The target is a proteinase inhibitor I42 chagasin domain-containing protein from a Thorarchaeota archaeon.

Target sequence: MGIDRFLWQFKCGGVLSKDERDGQMKTKAPRATQIACAEDGAAYSFKLGDTFFYEFHRHESVGIEAEFEIADKGVISLVRTEEEYLHPESMKPGWTGGDSQRGRWFFRADKKGNTTIVIRNLFRGRLESECRIDITVT

Starting minibinder: GEEELMREVAAARSPDDLERAAERLLKAVYGDDLDPPGAWALRAIRKYARRLKAAGLDDGEQDFSQSSYVISMLSVVREHRARRQ

A model of the two together, with the target as the first chain:
């Protein structure tokens, strides 16, 4: 039995954030707005410098994946990705499964203008759904 | 044939052997260009093998038969083969 299993559970977020070390984040509200798909199309407006995020689900061992594509990377950019195993206690020696994750892509409004983020959900390499999110930066 | 390659995947005892057996099977079933299910499966197995090696599980004595990575790959292969009849 090795300590390395626990390092896998916290690979991308394995170091506690400043907020986690300081306790619950009750001292400041999160500043990032969540964006999401909508049946009639989604549109959001942000000011230059704003941060926003899309929440995705991944279950790698069974083939559930998500992707994004930014039409104009000059207008917005990906600034970080956070991923968290939903069942960290299930991550056993040998890494046999139980690897469902919640993730967040954080974007930043870099330049005034308009662009689109396309979100694609895949199952075992096949496109299952796609949505477009229009972003305006003012 | 493909059944023998599936048995080689099930018999693999190291991450490197698993990756090699999986690549042979998937190319036999989905072609050298790997149609989307095959490409996903190979990518997943390669990442799995990399993680196993990083954890020190490369001693030639591992059993991958109960791994969701292996079960899912073999499931998609069996589904594909059944549709070809």

All structures here are computer models, and every effect on binding is predicted from them, not measured.

The first step is A54→V, at a position in the binder's helix 3 that makes no steady contact with the target. Predicted affinity holds, and the starting sequence remains the working design. Valine finds no partner either, although binder K47 stops resting against target E60.

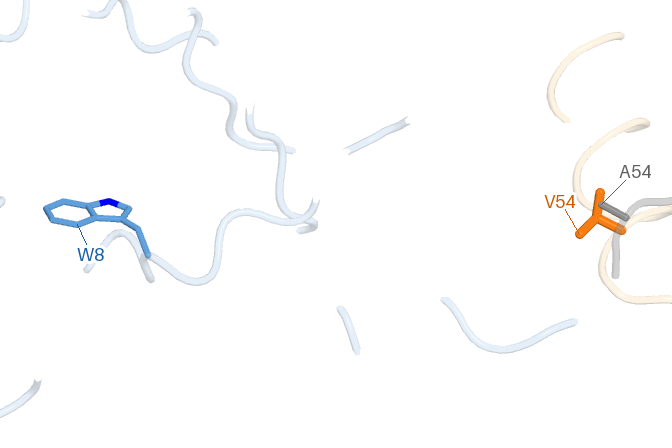
A54→V near target W8, with the old side chain in gray, the new one in orange and the target in blue. Only one of the repeated predictions is pictured each time, with dashes for its possible hydrogen bonds; only those that persist from model to model count as bonds in the text.

S72→A, in helix 4, replaces a serine that hydrogen-bonds to the backbone of target S61. The predicted direction for binding is downward. Alanine only grazes target S61 and R124, so the missing hydroxyl is the likely cause.

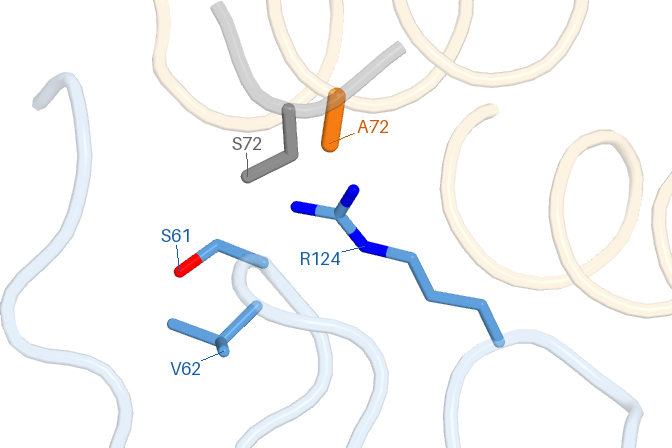
S72→A beside target S61, V62 and R124.

The next step combines A44→S, E61→T and S75→E. Of the old residues, only S75 reaches the target, brushing its R124. The trio boosts predicted affinity and is carried into the working design. E75 forms a salt bridge with target R124, S44 lightly touches target E60, and T61 has no steady partner. The new charge pair is a plausible explanation, but its share cannot be separated from the others.

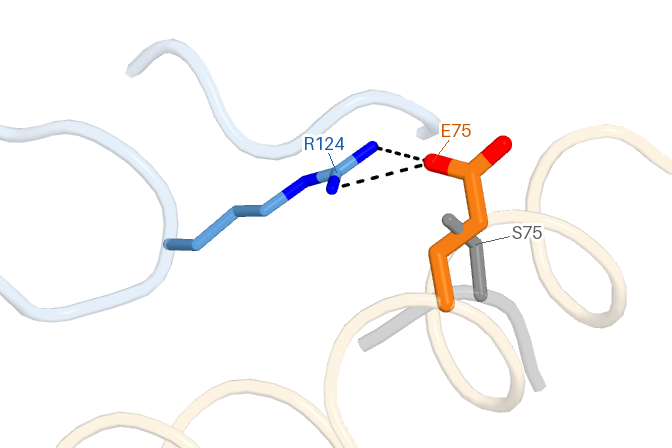
S75→E beside target R124.

E19→L changes a helix 2 residue that lies away from the interface. As a result of the substitution, predicted affinity increases, and L19 is kept. Leucine makes no target contact either. Elsewhere, binder Y48 gains a hydrogen bond to the backbone of target W95, while binder R43 loses its salt bridge to target E65. These distant changes do not clearly explain the gain.

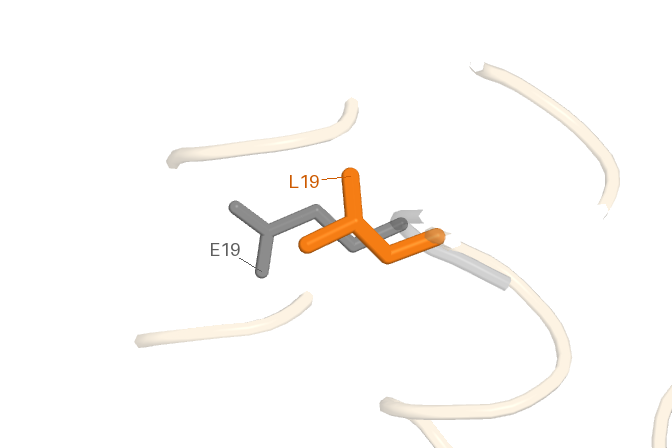
E19→L, with no target residue close enough to be drawn.

L57→A shortens a loop residue that rests on target P93. Computed binding moves upward, and A57 joins the working design. Alanine just skims target P93 and G94, but binder L52 now lies against target G94 and W95, and binder Y69 hydrogen-bonds to that tryptophan. Binder P36 and S68 give up some contact. The smaller side chain may let the target loop settle against neighboring binder residues.

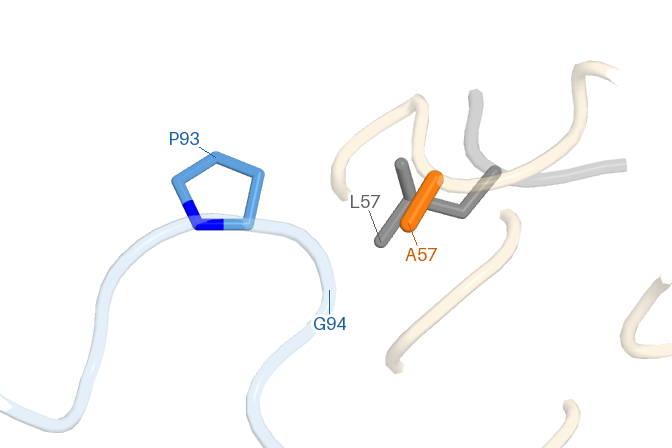
L57→A beside target P93 and G94.

Y48→S, Y69→N and E75→Y come together. Both tyrosines press against and hydrogen-bond to target W95, with Y69 also engaging target S61, T96 and D99, while E75 pairs with target R124. The combination severely compromises predicted affinity. S48 and N69 reach target T96, and N69 bonds to target S61 through the backbone, but neither holds W95. Y75 scarcely meets R124. Lost aromatic packing and lost charge pairing probably both contribute.

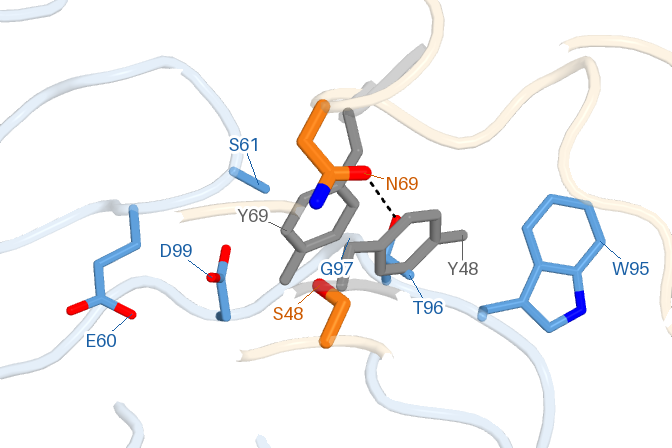
Y69→N and Y48→S among target E60, S61, W95, T96, G97 and D99.

S72→F replaces a serine that now hydrogen-bonds to both the S61 backbone and R124 of the target. As a result, modelled affinity decreases sharply. The ring lies against target V62 and R124 but supplies neither bond, and binder L52 and Y69 lose their packing with target W95. Its bulk seems to disturb the fit nearby.

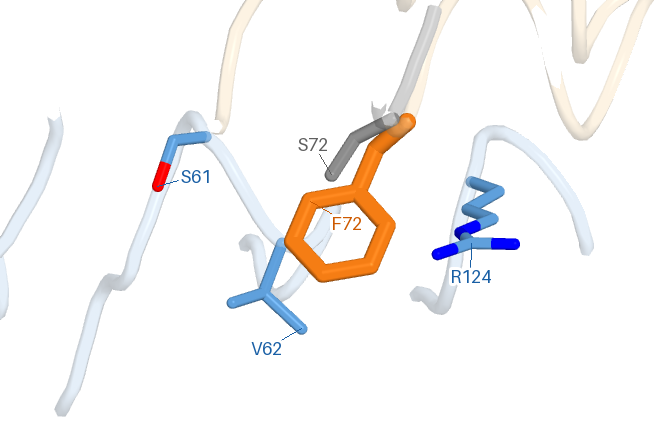
S72→F near target S61, V62 and R124, with the old binder laid onto the new pose.

Y48→S, taken alone, removes a ring that leans on target W95 and a hydroxyl that bonds to its backbone. Predicted binding trends downward. Serine makes no steady contact, and binder L52 and Y69 also lose interactions with W95. The tyrosine therefore appears to support a whole cluster around the tryptophan.

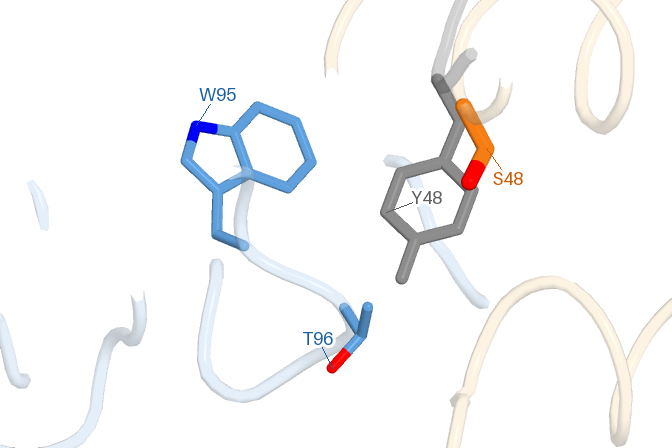
Y48→S beside target W95 and T96.

Another step joins L52→F, D63→E and S72→M. L52 sits against target G94 and W95, D63 grazes target T96, and S72 bonds to target S61 and R124. These substitutions greatly weaken predicted binding. No reliable arrangement of the complex emerges, so the new contacts are unknown. Crowding at position 52 or 72 is one possibility.

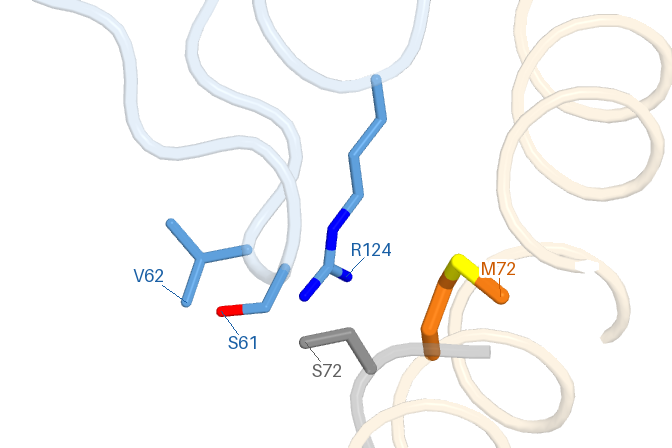
S72→M beside target S61, V62 and R124.

E75→D shortens the acid paired with target R124. With this change, expected affinity holds, and the working design keeps glutamate. Aspartate makes the same salt bridge, suggesting that the flexible arginine accommodates either length.

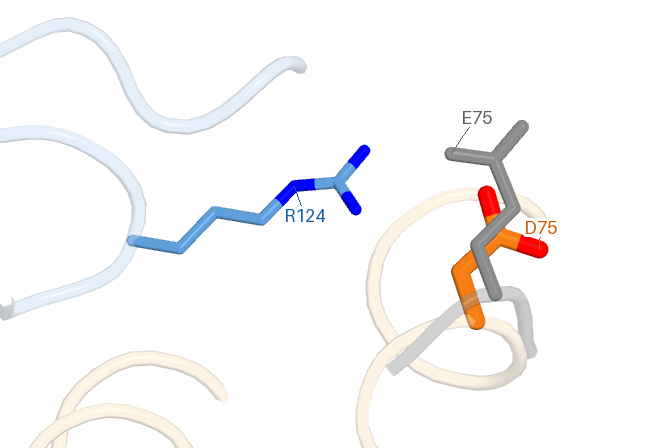
E75→D beside target R124.

Y69→I exchanges the tyrosine nestled among target S61, W95, T96 and D99 for a branched aliphatic residue. The predicted direction is steeply downward. Isoleucine keeps only the contact with S61, and the hydrogen bonds to W95 and D99 disappear. This site seems to need the reach of the ring and its polar tip, which hydrophobicity alone cannot replace.

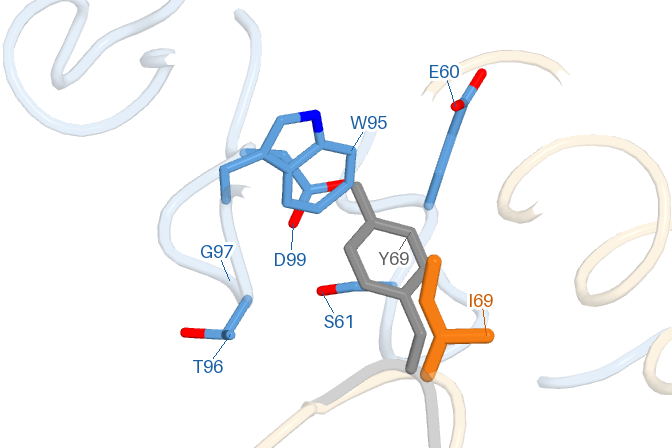
Y69→I among target E60, S61, W95, T96, G97 and D99.

P36→A, S67→A and V76→A are made at once. S67 rests on target T96, P36 skims target R124 through R126, and V76 brushes target R124. The set heavily compromises computed affinity. The binder can no longer be placed with confidence, and the modest original contacts do not explain so large a loss.

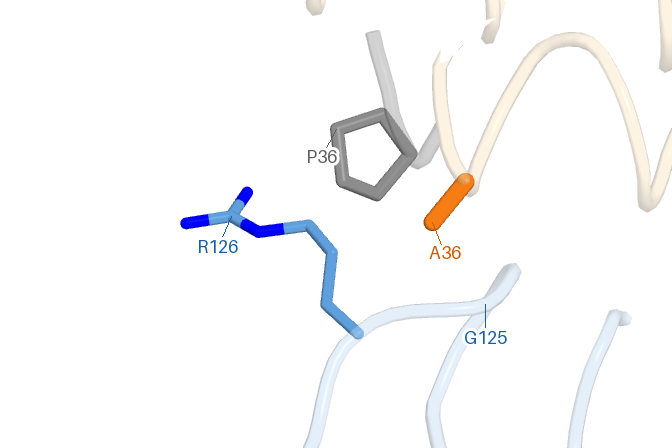
P36→A beside target G125 and R126.

S44→N, K47→L and R51→W alter one face of helix 3. S44 grazes target E60, K47 and R51 form salt bridges with it, and R51 also engages target Y85 and W95. As a result of these substitutions, predicted affinity falls far. N44 bonds to the E60 backbone and W51 lies against W95, but L47 has no steady partner. Leaving E60 without its positive partners is a likely cost.

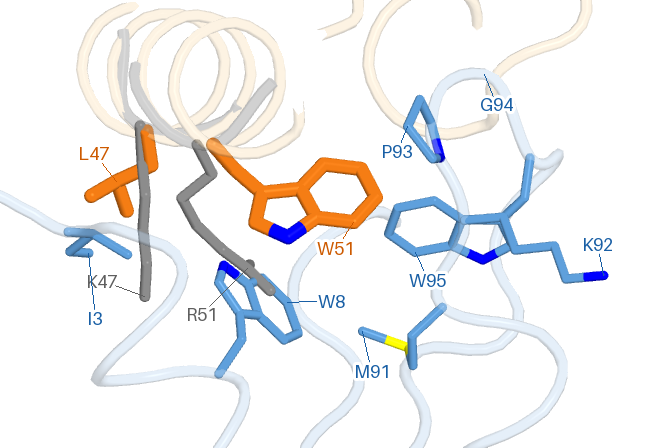
R51→W and K47→L near target I3, W8 and M91 through W95, with the old binder laid onto the new pose.

Q62→H changes a loop residue in faint contact with target G94. Modelled binding shows no clear movement, and the substitution is not kept. Histidine sits more fully against G94, but that contact apparently adds little.

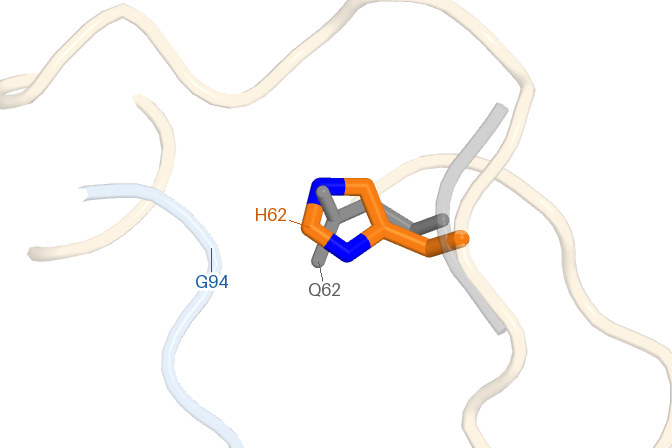
Q62→H beside target G94.

S68→P alters a helix 4 residue whose backbone hydrogen-bonds to the backbone of target T96. The substitution compromises predicted affinity. Proline touches T96, but the bond is gone, and binder Y69 loses its hold on target W95. Proline's lack of an amide hydrogen is the probable reason.

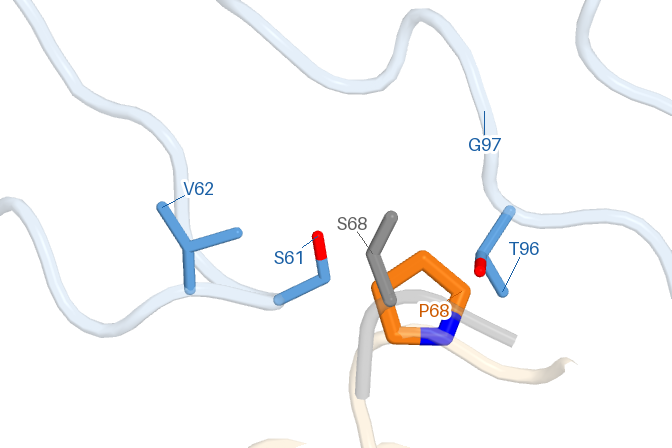
S68→P among target S61, V62, T96 and G97.

L52→D, E75→L and R83→L are tried together. L52 covers target G94 and W95, E75 pairs with target R124, and R83 lies near the like charge of target R126. As a result of the changes, expected affinity drops greatly, and the model gives no trustworthy placement. Any relief of repulsion may be outweighed by losing a salt bridge and putting a charge at a nonpolar contact.

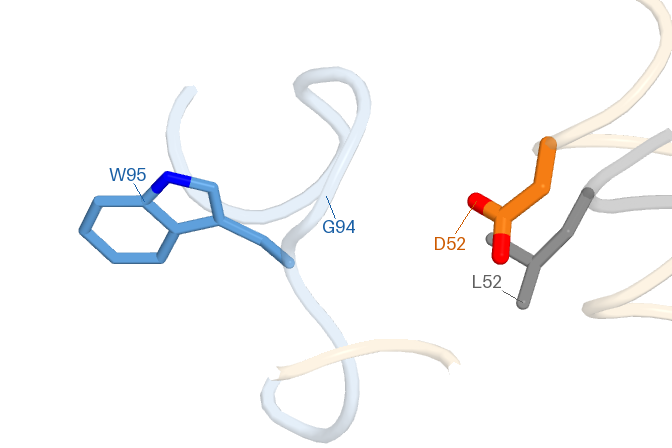
L52→D beside target G94 and W95.

R51→F is combined with D63→A and Q66→S. R51 links target E60, Y85 and W95, while the two loop residues merely brush target T96. Computed binding turns strongly downward. F51 lies against target M91, K92 and W95, and A63 and S66 make no steady contact. The binder shifts, and its L52 leaves the target loop. The arginine's polar bonds may help fix the orientation, although this step does not isolate them.

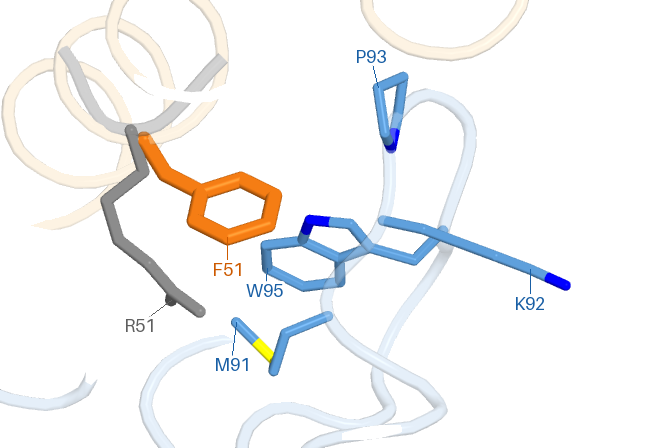
R51→F near target M91, K92, P93 and W95, with the old binder laid onto the new pose.

S44→N, on its own, lengthens the residue that lightly touches target E60. The substitution spares predicted affinity without improving it, so S44 stays. Asparagine again bonds to the E60 backbone. Its tolerance here suggests that the earlier loss with K47→L and R51→W comes from one or both of those changes.

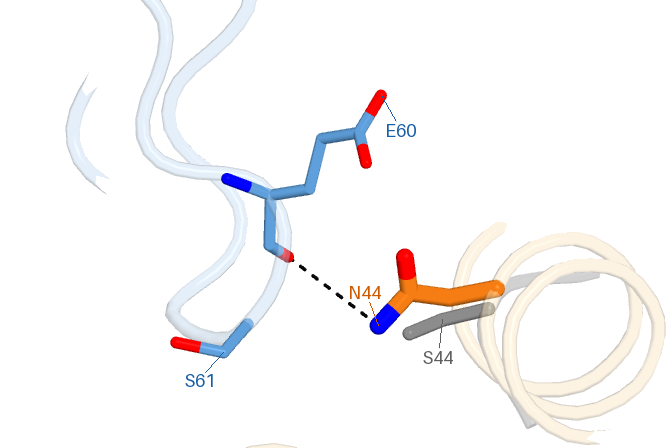
S44→N beside target E60 and S61.

The best design overall carries E19→L, A44→S, L57→A, E61→T and S75→E, and is predicted to bind far better than the start, with a confidently modelled interface.

Final sequence: GEEELMREVAAARSPDDLLRAAERLLKAVYGDDLDPPGAWALRSIRKYARRLKAAGADDGTQDFSQSSYVISMLEVVREHRARRQ

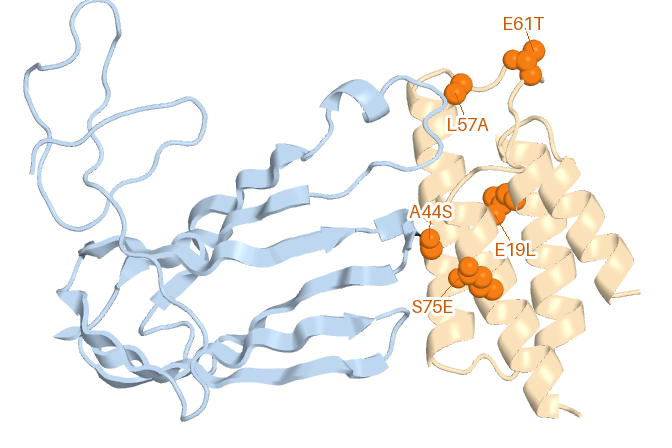
The final complex, with the target in pale blue, the binder in pale orange and side chains that differ from the start as orange spheres.

The predictions favor a binder that surrounds target W95 and its loop. Tyrosines at binder positions 48 and 69 supply both packing and hydrogen bonds, and replacing Y69 with isoleucine is especially costly. Binder L52 and R51 complete this cluster, while K47 and R51 offer positive charge to target E60, although the evidence for these three comes only from combined substitutions. At binder position 57, beside target P93, alanine is preferred to leucine.

Along helix 4, the predictions favor a backbone free to hydrogen-bond at position 68, a small hydroxyl side chain at 72, and probably an acid of either length at 75, facing target R124. They argue against proline at 68, either alanine or bulk at 72, and exchanging the basic residues of helix 3 for hydrophobic ones. Extra contacts at binder positions 44 and 62 bring no predicted benefit.